Target, recombinase RecA from Paracoccus (possibly a single domain): MKIFVNSGSTATITATRDIVSGELVAEGALVGFAQADAAEGDLVAIVTEGVFQVDVLTATDVELGDVIYLDAGSLTTDATDTVRAGVAYSAGTSDGVTATVNVKINT

Starting binder, a nanobody: QVQLVESGGGLVQPRGSLRLSCAASGFSSNHYTISWYRQAPGKEREMVSTINLGSGRTNYSDSVKGRFTISRDNAKNTVYLHMNSLKPEDTAVYYCNAKLGLINPWGQGTQVTVSS

Computed backbone of the complex, before any changes:
């Protein structure tokens, strides 16, 4: 079938800056974890599917289904000047600044 | 390897001031958050302040608001914690931590002692 390309679990992007393996990056509305180090201008594969246990910057507790945003490499519950990263796949208790949350990306 | 190195700790009198540094190395991104934590003997590690090096967004714990200021120098990949109006209860080992996607390294810590 000519319209199928791949499963969509990874994407290859051109790095717009130096990227470190494991870093969370955005390509427009698409977010992903870099699979390797990449210099600006290089191709790099990013993981675009999955649920990841990560620290989320939030002053308040997180509930299942809450929207999670990306602020320049860091996850947050604050939508201001951020990119949508996904949704909370678990609850998480905030210590006043950070909660550990399972986040499903690109959803 | 991504590494964080704290510096600037020491002995200071109450109501004094001190500047801590957290220098990041082993990567060339500024798309991450640096968090300062502190741990006094016999106590749980607690959050002090955060800054996102990319966006400049900051947060402070209630215990340090108005006394501590966090800032960044992206050219040096370094974060500063400016501590003013220091109290004996600010005595602790201060650690920095990075939130860089799946990479969350800790520094080794720097001792701050506030004694009269």
């Amino acid at each position: 079938m000519k319209i199928f390309v791949n499963s969509g679990s990874t994407a290859t992007i051109t790095a717009t800056r130096d990227i470190v393996s494991g870093e969370l990056v955005a390509e427009g509305a698409l977010v992903g974890f870099a699979q390797a180090d990449a210099a600006e201008g290089d191709l790099v594969a990013i993981v675009t599917e999955g649920v990841f246990q990560v620290d989320v910057l939030t002053a308040t507790d997180v509930e299942l289904g809450d929207v999670i945003y990306l602020d320049a490499g860091s996850l947050t519950t604050d939508a201001t000047d951020t990119v949508r990263a996904g949704v909370a796949y678990s609850a998480g208790t905030s210590d006043g600044v950070t909660a550990t949350v399972n986040v499903k990306i690109n959803t | 390897q991504v590494q964080l190195v704290e510096s600037g700790g020491g002995l200071v009198q109450p109501r004094g001031s001190l500047r801590l540094s957290c220098a990041a190395s082993g990567f060339s991104s500024n798309h991450y958050t640096i968090s300062w934590y502190r741990q006094a003997p016999g106590k749980e590690r607690e959050m002090v302040s955060t800054i996102n090096l990319g966006s400049g967004r900051t947060n402070y714990s209630d215990s340090v608001k108005g006394r501590f200021t966090i800032s960044r120098d992206n050219a040096k990949n370094t974060v500063y914690l400016h501590m003013n109006s220091l109290k004996p209860e600010d005595t602790a080992v201060y650690y920095c931590n990075a939130k860089l996607g799946l990479i969350n390294p800790w520094g080794q810590g720097t001792q701050v002692t506030v004694s009269s």

The nanobody's CDR1 lies against target R17, D18 and A72. CDR2 faces target D71, D78 and V97, while CDR3 meets target V20 to E23 and D55. Numbering is sequential along each chain, with no antibody scheme.

Nothing here is measured in a lab: both the structures and the effects of mutations are computed. Each mutant is built on, and compared with, the best design so far, called the template.

## Mutant 1: positions 31 and 52

What does H31Y/N52D do? Predicted binding is stronger, and this becomes the template. In CDR1, Y31 keeps histidine's packing against target R17 but not A72. In CDR2, N52 hydrogen-bonds to the target D71 backbone, whereas D52 bonds to the G73 and S74 backbone and the S74 side chain. These bonds may outweigh the repulsion from nearby target D71, though neither mutation is tested alone.

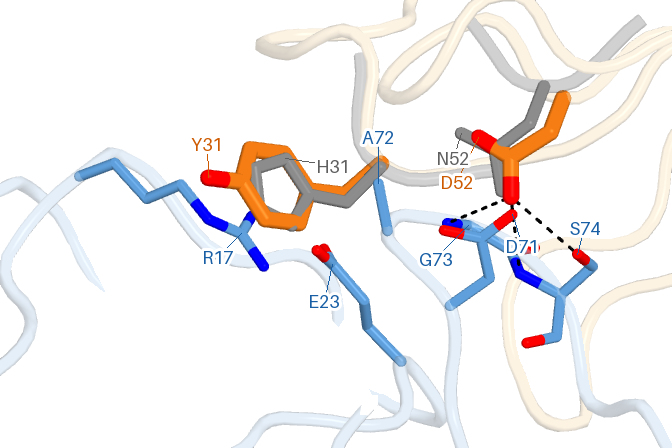
H31Y/N52D near target R17 and D71 to S74, with old side chains gray, new ones orange and target residues blue. Only one of the repeated predictions is pictured each time, with dashes for its possible hydrogen bonds; the description keeps to bonds found in a majority of the models.

## Mutant 2: position 28

How does S28L fare in CDR1? Predicted binding is much weaker. S28 touches target D18 and hydrogen-bonds to its backbone. Leucine has no hydroxyl to offer, but the mutant cannot be placed reliably, so the cause is uncertain.

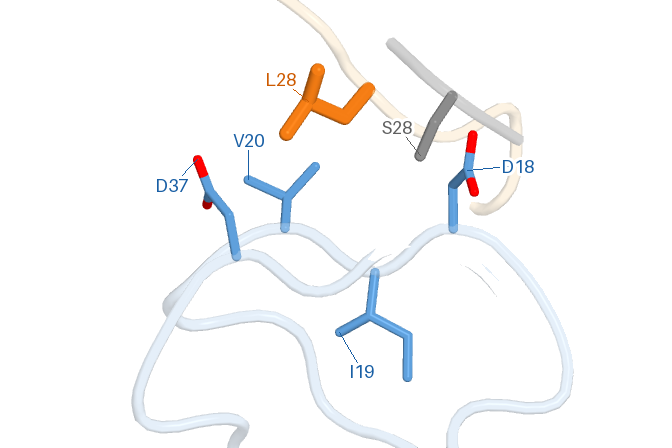
S28L beside target D18 and V20.

## Mutant 3: all three CDRs

What follows from S29G/Y32F/R57I/L100A? The model predicts far weaker binding. G29 loses serine's hydrogen bond to target R17. I57 gives up arginine's salt bridges to target D71 and D78, and A100 only grazes the V20–E23 stretch where leucine packs. F32 gains contact with target E23. Any of the losses could contribute.

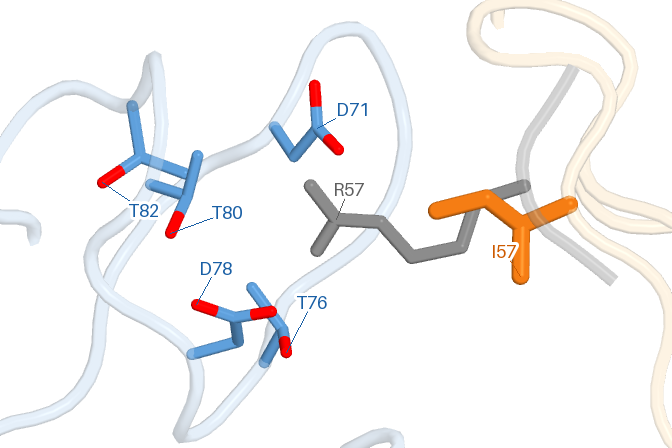
R57I near target D71, D78 and T80.

## Mutant 4: position 59

What about N59D in CDR2? Predicted binding weakens sharply. Asparagine only brushes target L57 and V97, and aspartate brushes V97 alone. So small a contact change explains little, but added negative charge may be unwelcome on this aspartate-rich surface.

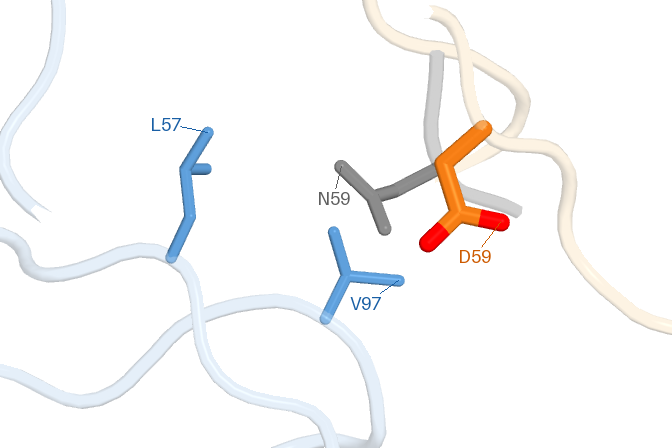
N59D beside target L57 and V97.

## Mutant 5: positions 31 and 32

How does CDR1 respond to Y31L/Y32S? Much weaker binding is predicted, with no dependable binding geometry. In the template, Y31 rests on target R17 and Y32 skims target G73. Removing both rings may cost packing and loop support.

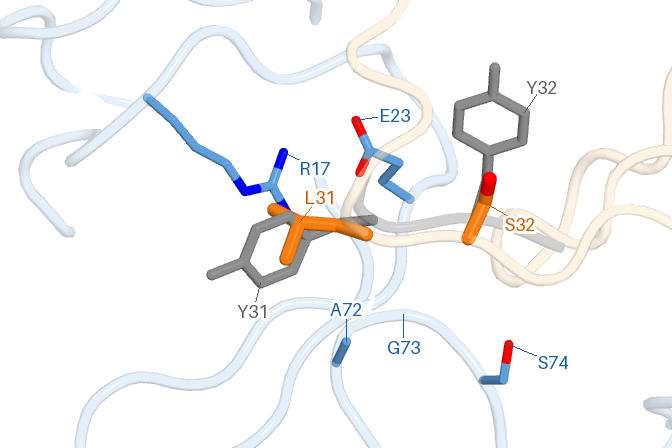
Y31L/Y32S near target R17, A72 and G73.

## Mutant 6: across the CDRs

What comes of S29D/N59L/G101N/L102I? Predicted binding is again far weaker, and the binder's placement is unresolved. In the template, S29 bonds to target R17, N59 and G101 make glancing contacts, and L102 pairs its backbone with target G22. Crowding at 101 or β-branching at 102 might disturb that pairing, but no single cause can be assigned.

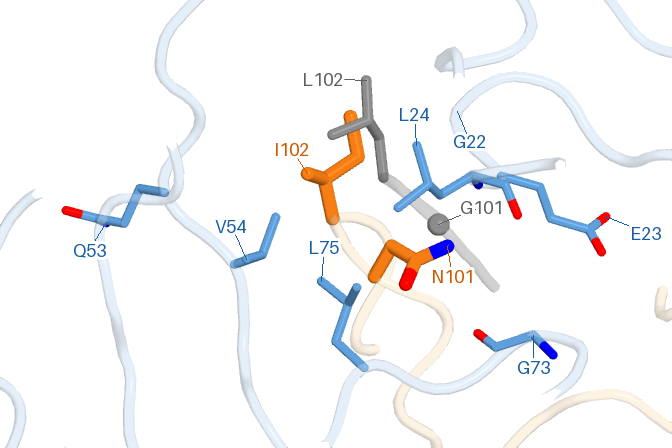
G101N/L102I near target G22, E23 and L24.

## Mutant 7: position 52

What happens with D52H in CDR2? Predicted binding becomes much weaker. Histidine removes the like-charge pairing, hydrogen-bonds to target D71 and touches target L57. However, it loses aspartate's bonds to target G73 and S74. A compact acceptor for the loop's backbone NH groups seems more valuable than avoiding repulsion.

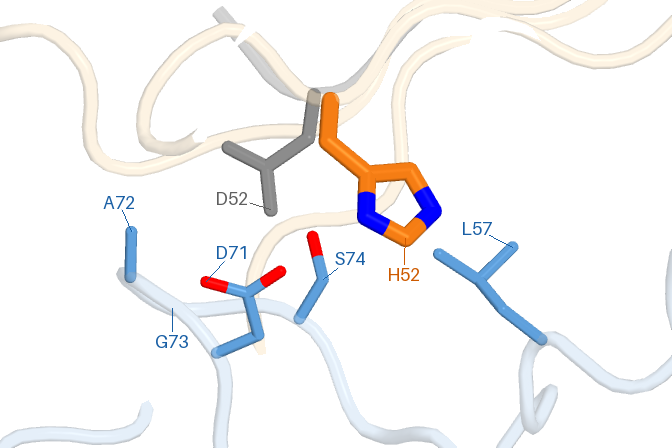
D52H beside target L57 and D71 to S74.

## Mutant 8: positions 50 and 52

How does T50L/D52A change CDR2's fit? The prediction is far weaker binding. L50 extends threonine's packing on target L57 to V97, but A52 has no side chain able to bond to target G73 and S74. That loss is the likelier cause, given D52H, although leucine may contribute.

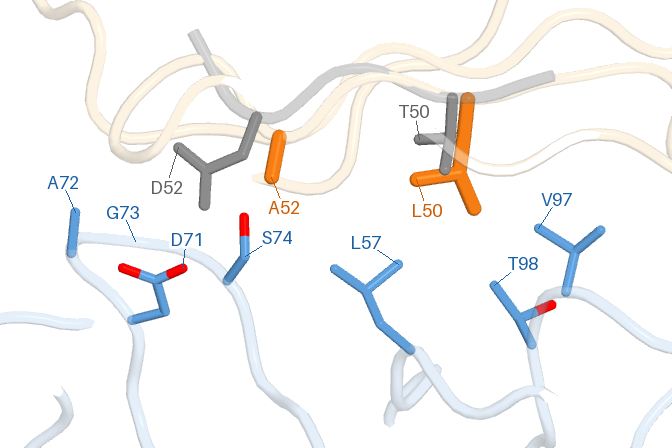
T50L/D52A near target L57, G73, S74 and V97.

## Mutant 9: positions 57 and 101

What is the effect of R57Y/G101D? Predicted binding is greatly weakened, and no trustworthy arrangement emerges. CDR2 loses the arginine that pairs with target D71 and D78. In CDR3, an acid replaces a glycine lying close to target E23. Either could be responsible.

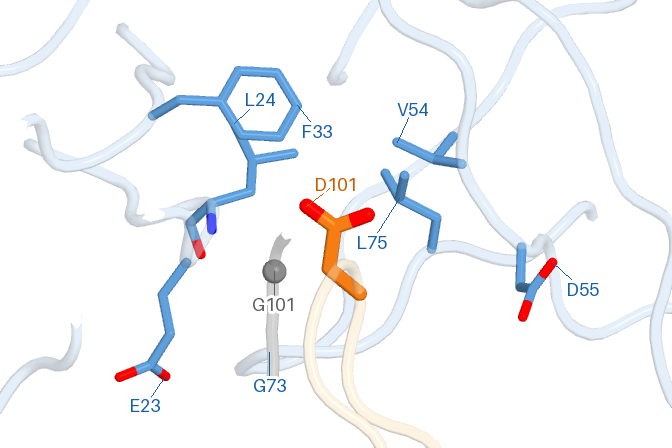
G101D near target E23, L24 and D55.

## Mutant 10: position 59

What does N59R bring to CDR2? Stronger binding is predicted, and R59 joins the template. Where asparagine makes scant contact, arginine lies across target L57 and V97 and hydrogen-bonds to T76. Its long aliphatic stem probably suits the hydrophobic patch, and its positive tip the acidic surroundings.

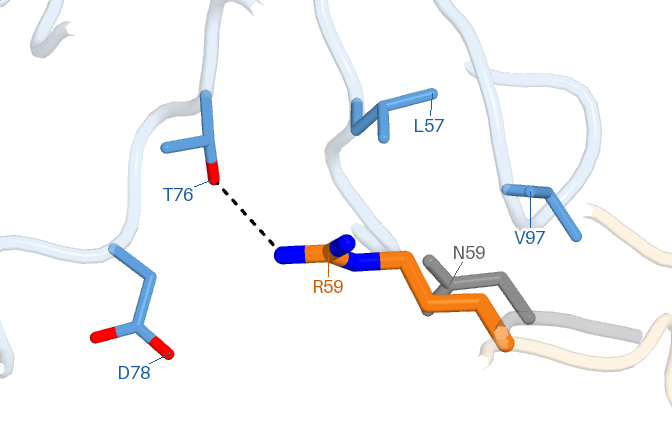
N59R among target L57, T76, D78 and V97.

## Mutant 11: four CDR positions

How does S28L/L53M/T58S/L100Q compare? Predicted binding is stronger, and all four mutations are carried forward. In CDR3, Q100 contacts target V20 as well as the E23 that leucine touches. In CDR1, L28 packs against target D18, as serine does in this template. CDR2 positions 53 and 58 make no lasting contact before or after.

Elsewhere, T50 gains packing on target V97, R59 loses its bond to target T76, and L102's backbone pairing shifts from target G22 to S21. No one mutation earns the credit. S28L, so costly alone earlier, is tolerated here, so context evidently matters.

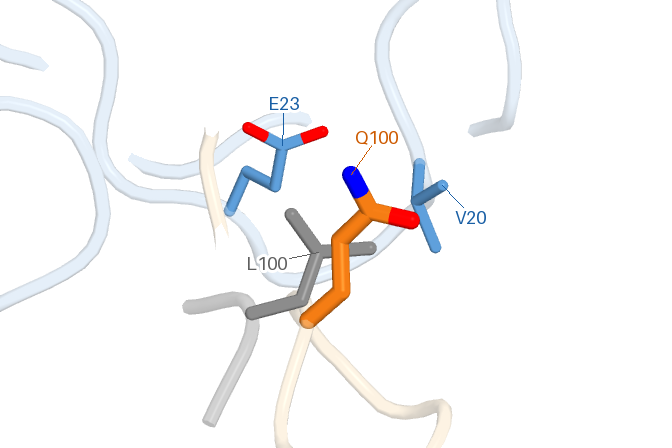
L100Q beside target V20 and E23.

## Mutant 12: position 102

Does L102Y matter in CDR3? Predicted binding is essentially unchanged, and the template keeps leucine. Both residues pack on target S21 and G22 and make the same backbone bond to S21, a contact that needs no particular side chain.

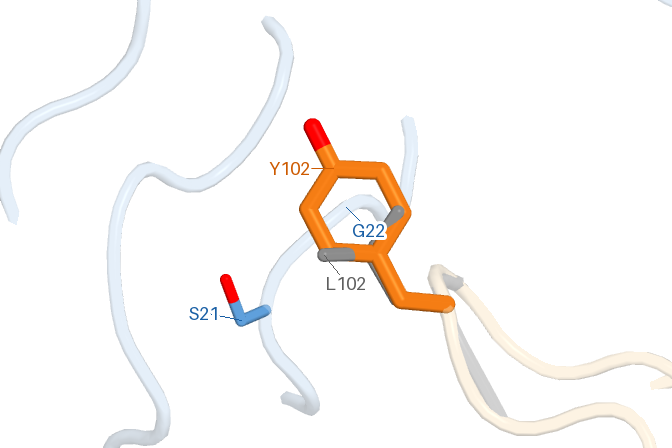
L102Y beside target S21 and G22.

## Mutant 13: positions 32 and 101

Where does Y32D/G101H lead? It leads to much weaker predicted binding, with no settled position on the target. In the template, Y32 in CDR1 grazes target G73, and G101 in CDR3 skims target S21 to E23. Such light contacts explain little, so these residues may instead shape their loops.

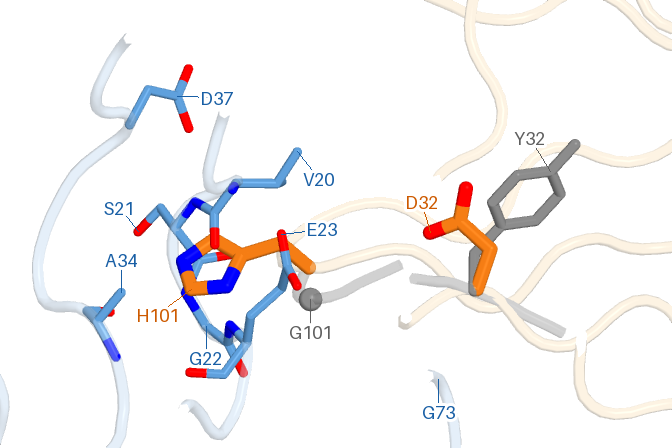
Y32D/G101H laid onto the template's pose, near target S21 to E23 and G73.

## Mutant 14: positions 31 and 54

What results from Y31H/G54P? Predicted binding is far weaker. H31 keeps tyrosine's packing on target R17 and A72 and adds a hydrogen bond to R17, while P54 presses closer to A72 than glycine does. Yet D52 loses a bond to the target A72 backbone. Proline may distort CDR2, though its effect is not isolated.

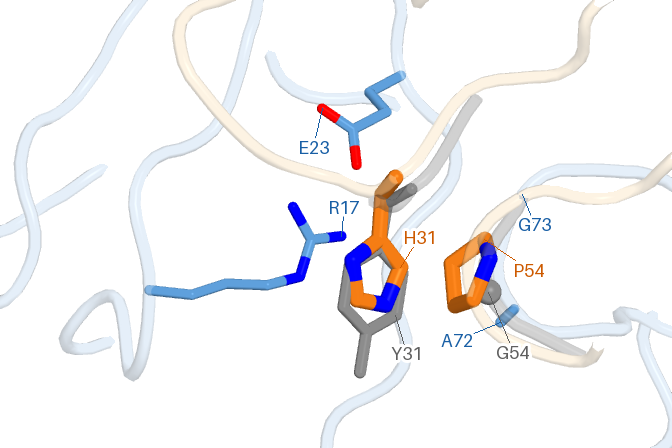
Y31H/G54P near target R17, A72 and G73.

## Mutant 15: positions 59 and 99

What does the swap R59K/K99R do? Predicted binding stays about level, and the template stands. In CDR2, K59 still covers target L57, T58 and V97, but lacks arginine's bond to the G96 backbone. In CDR3, R99 loses lysine's salt bridge to target D55. Neither polar contact appears essential.

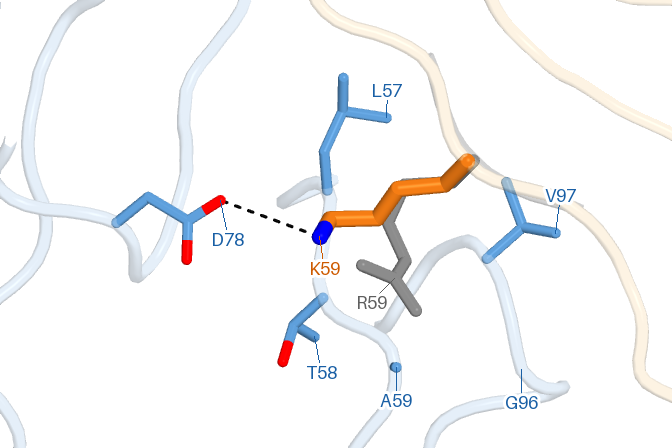
R59K near target L57, T58, G96 and V97.

## Mutant 16: position 57

How does R57Q play out in CDR2? The model predicts about the same binding, so arginine stays. Glutamine trades the salt bridges to target D71 and D78 for hydrogen bonds to target D71 and T76. A long hydrogen-bond donor may suffice here, even uncharged.

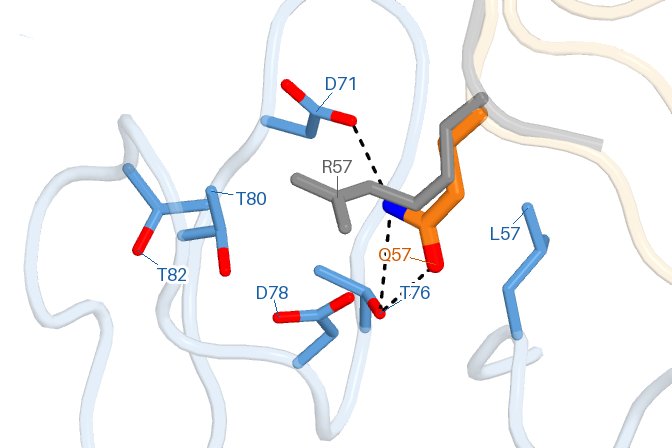
R57Q among target D71, T76, D78 and T80.

## The resulting design

The best design is mutant 11, carrying S28L/H31Y/N52D/L53M/T58S/N59R/L100Q. Its modelled interface is confident, and its predicted binding is far stronger than the starting nanobody's.

Its sequence: QVQLVESGGGLVQPRGSLRLSCAASGFLSNYYTISWYRQAPGKEREMVSTIDMGSGRSRYSDSVKGRFTISRDNAKNTVYLHMNSLKPEDTAVYYCNAKQGLINPWGQGTQVTVSS

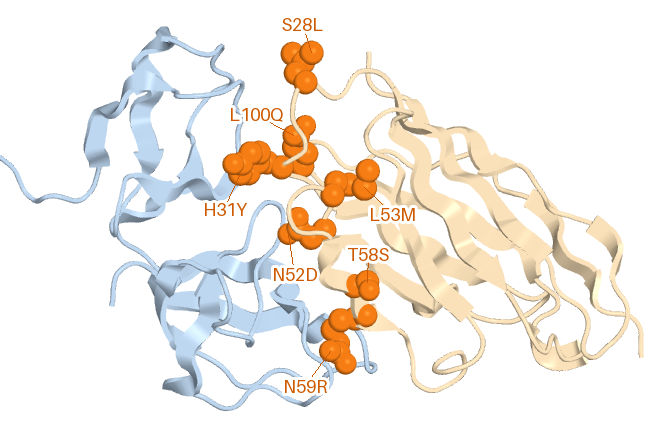
The final complex, with the target pale blue, the binder pale orange and side chains that differ from the start as orange spheres.

## What this target wants

The predictions favor a binder anchored by CDR2. Position 52 does best with aspartate, hydrogen-bonding into the target's A72–S74 loop. Position 57 suits a long donor, arginine or glutamine, facing target D71. Position 59 suits a long basic residue across target L57 and V97, beside the binder's M47 and T50.

Around this core, the best model places Y31 on target R17 and Q100 on target V20 and E23. Position 102 pairs its backbone with target S21 and accepts leucine or tyrosine.

The clearest things to avoid are histidine at binder position 52 and aspartate at 59. Replacing Y32 or G101, or introducing P54, A52, I57 or Y57, also accompanies much weaker predicted binding, but only in combined mutants, so those warnings are less certain.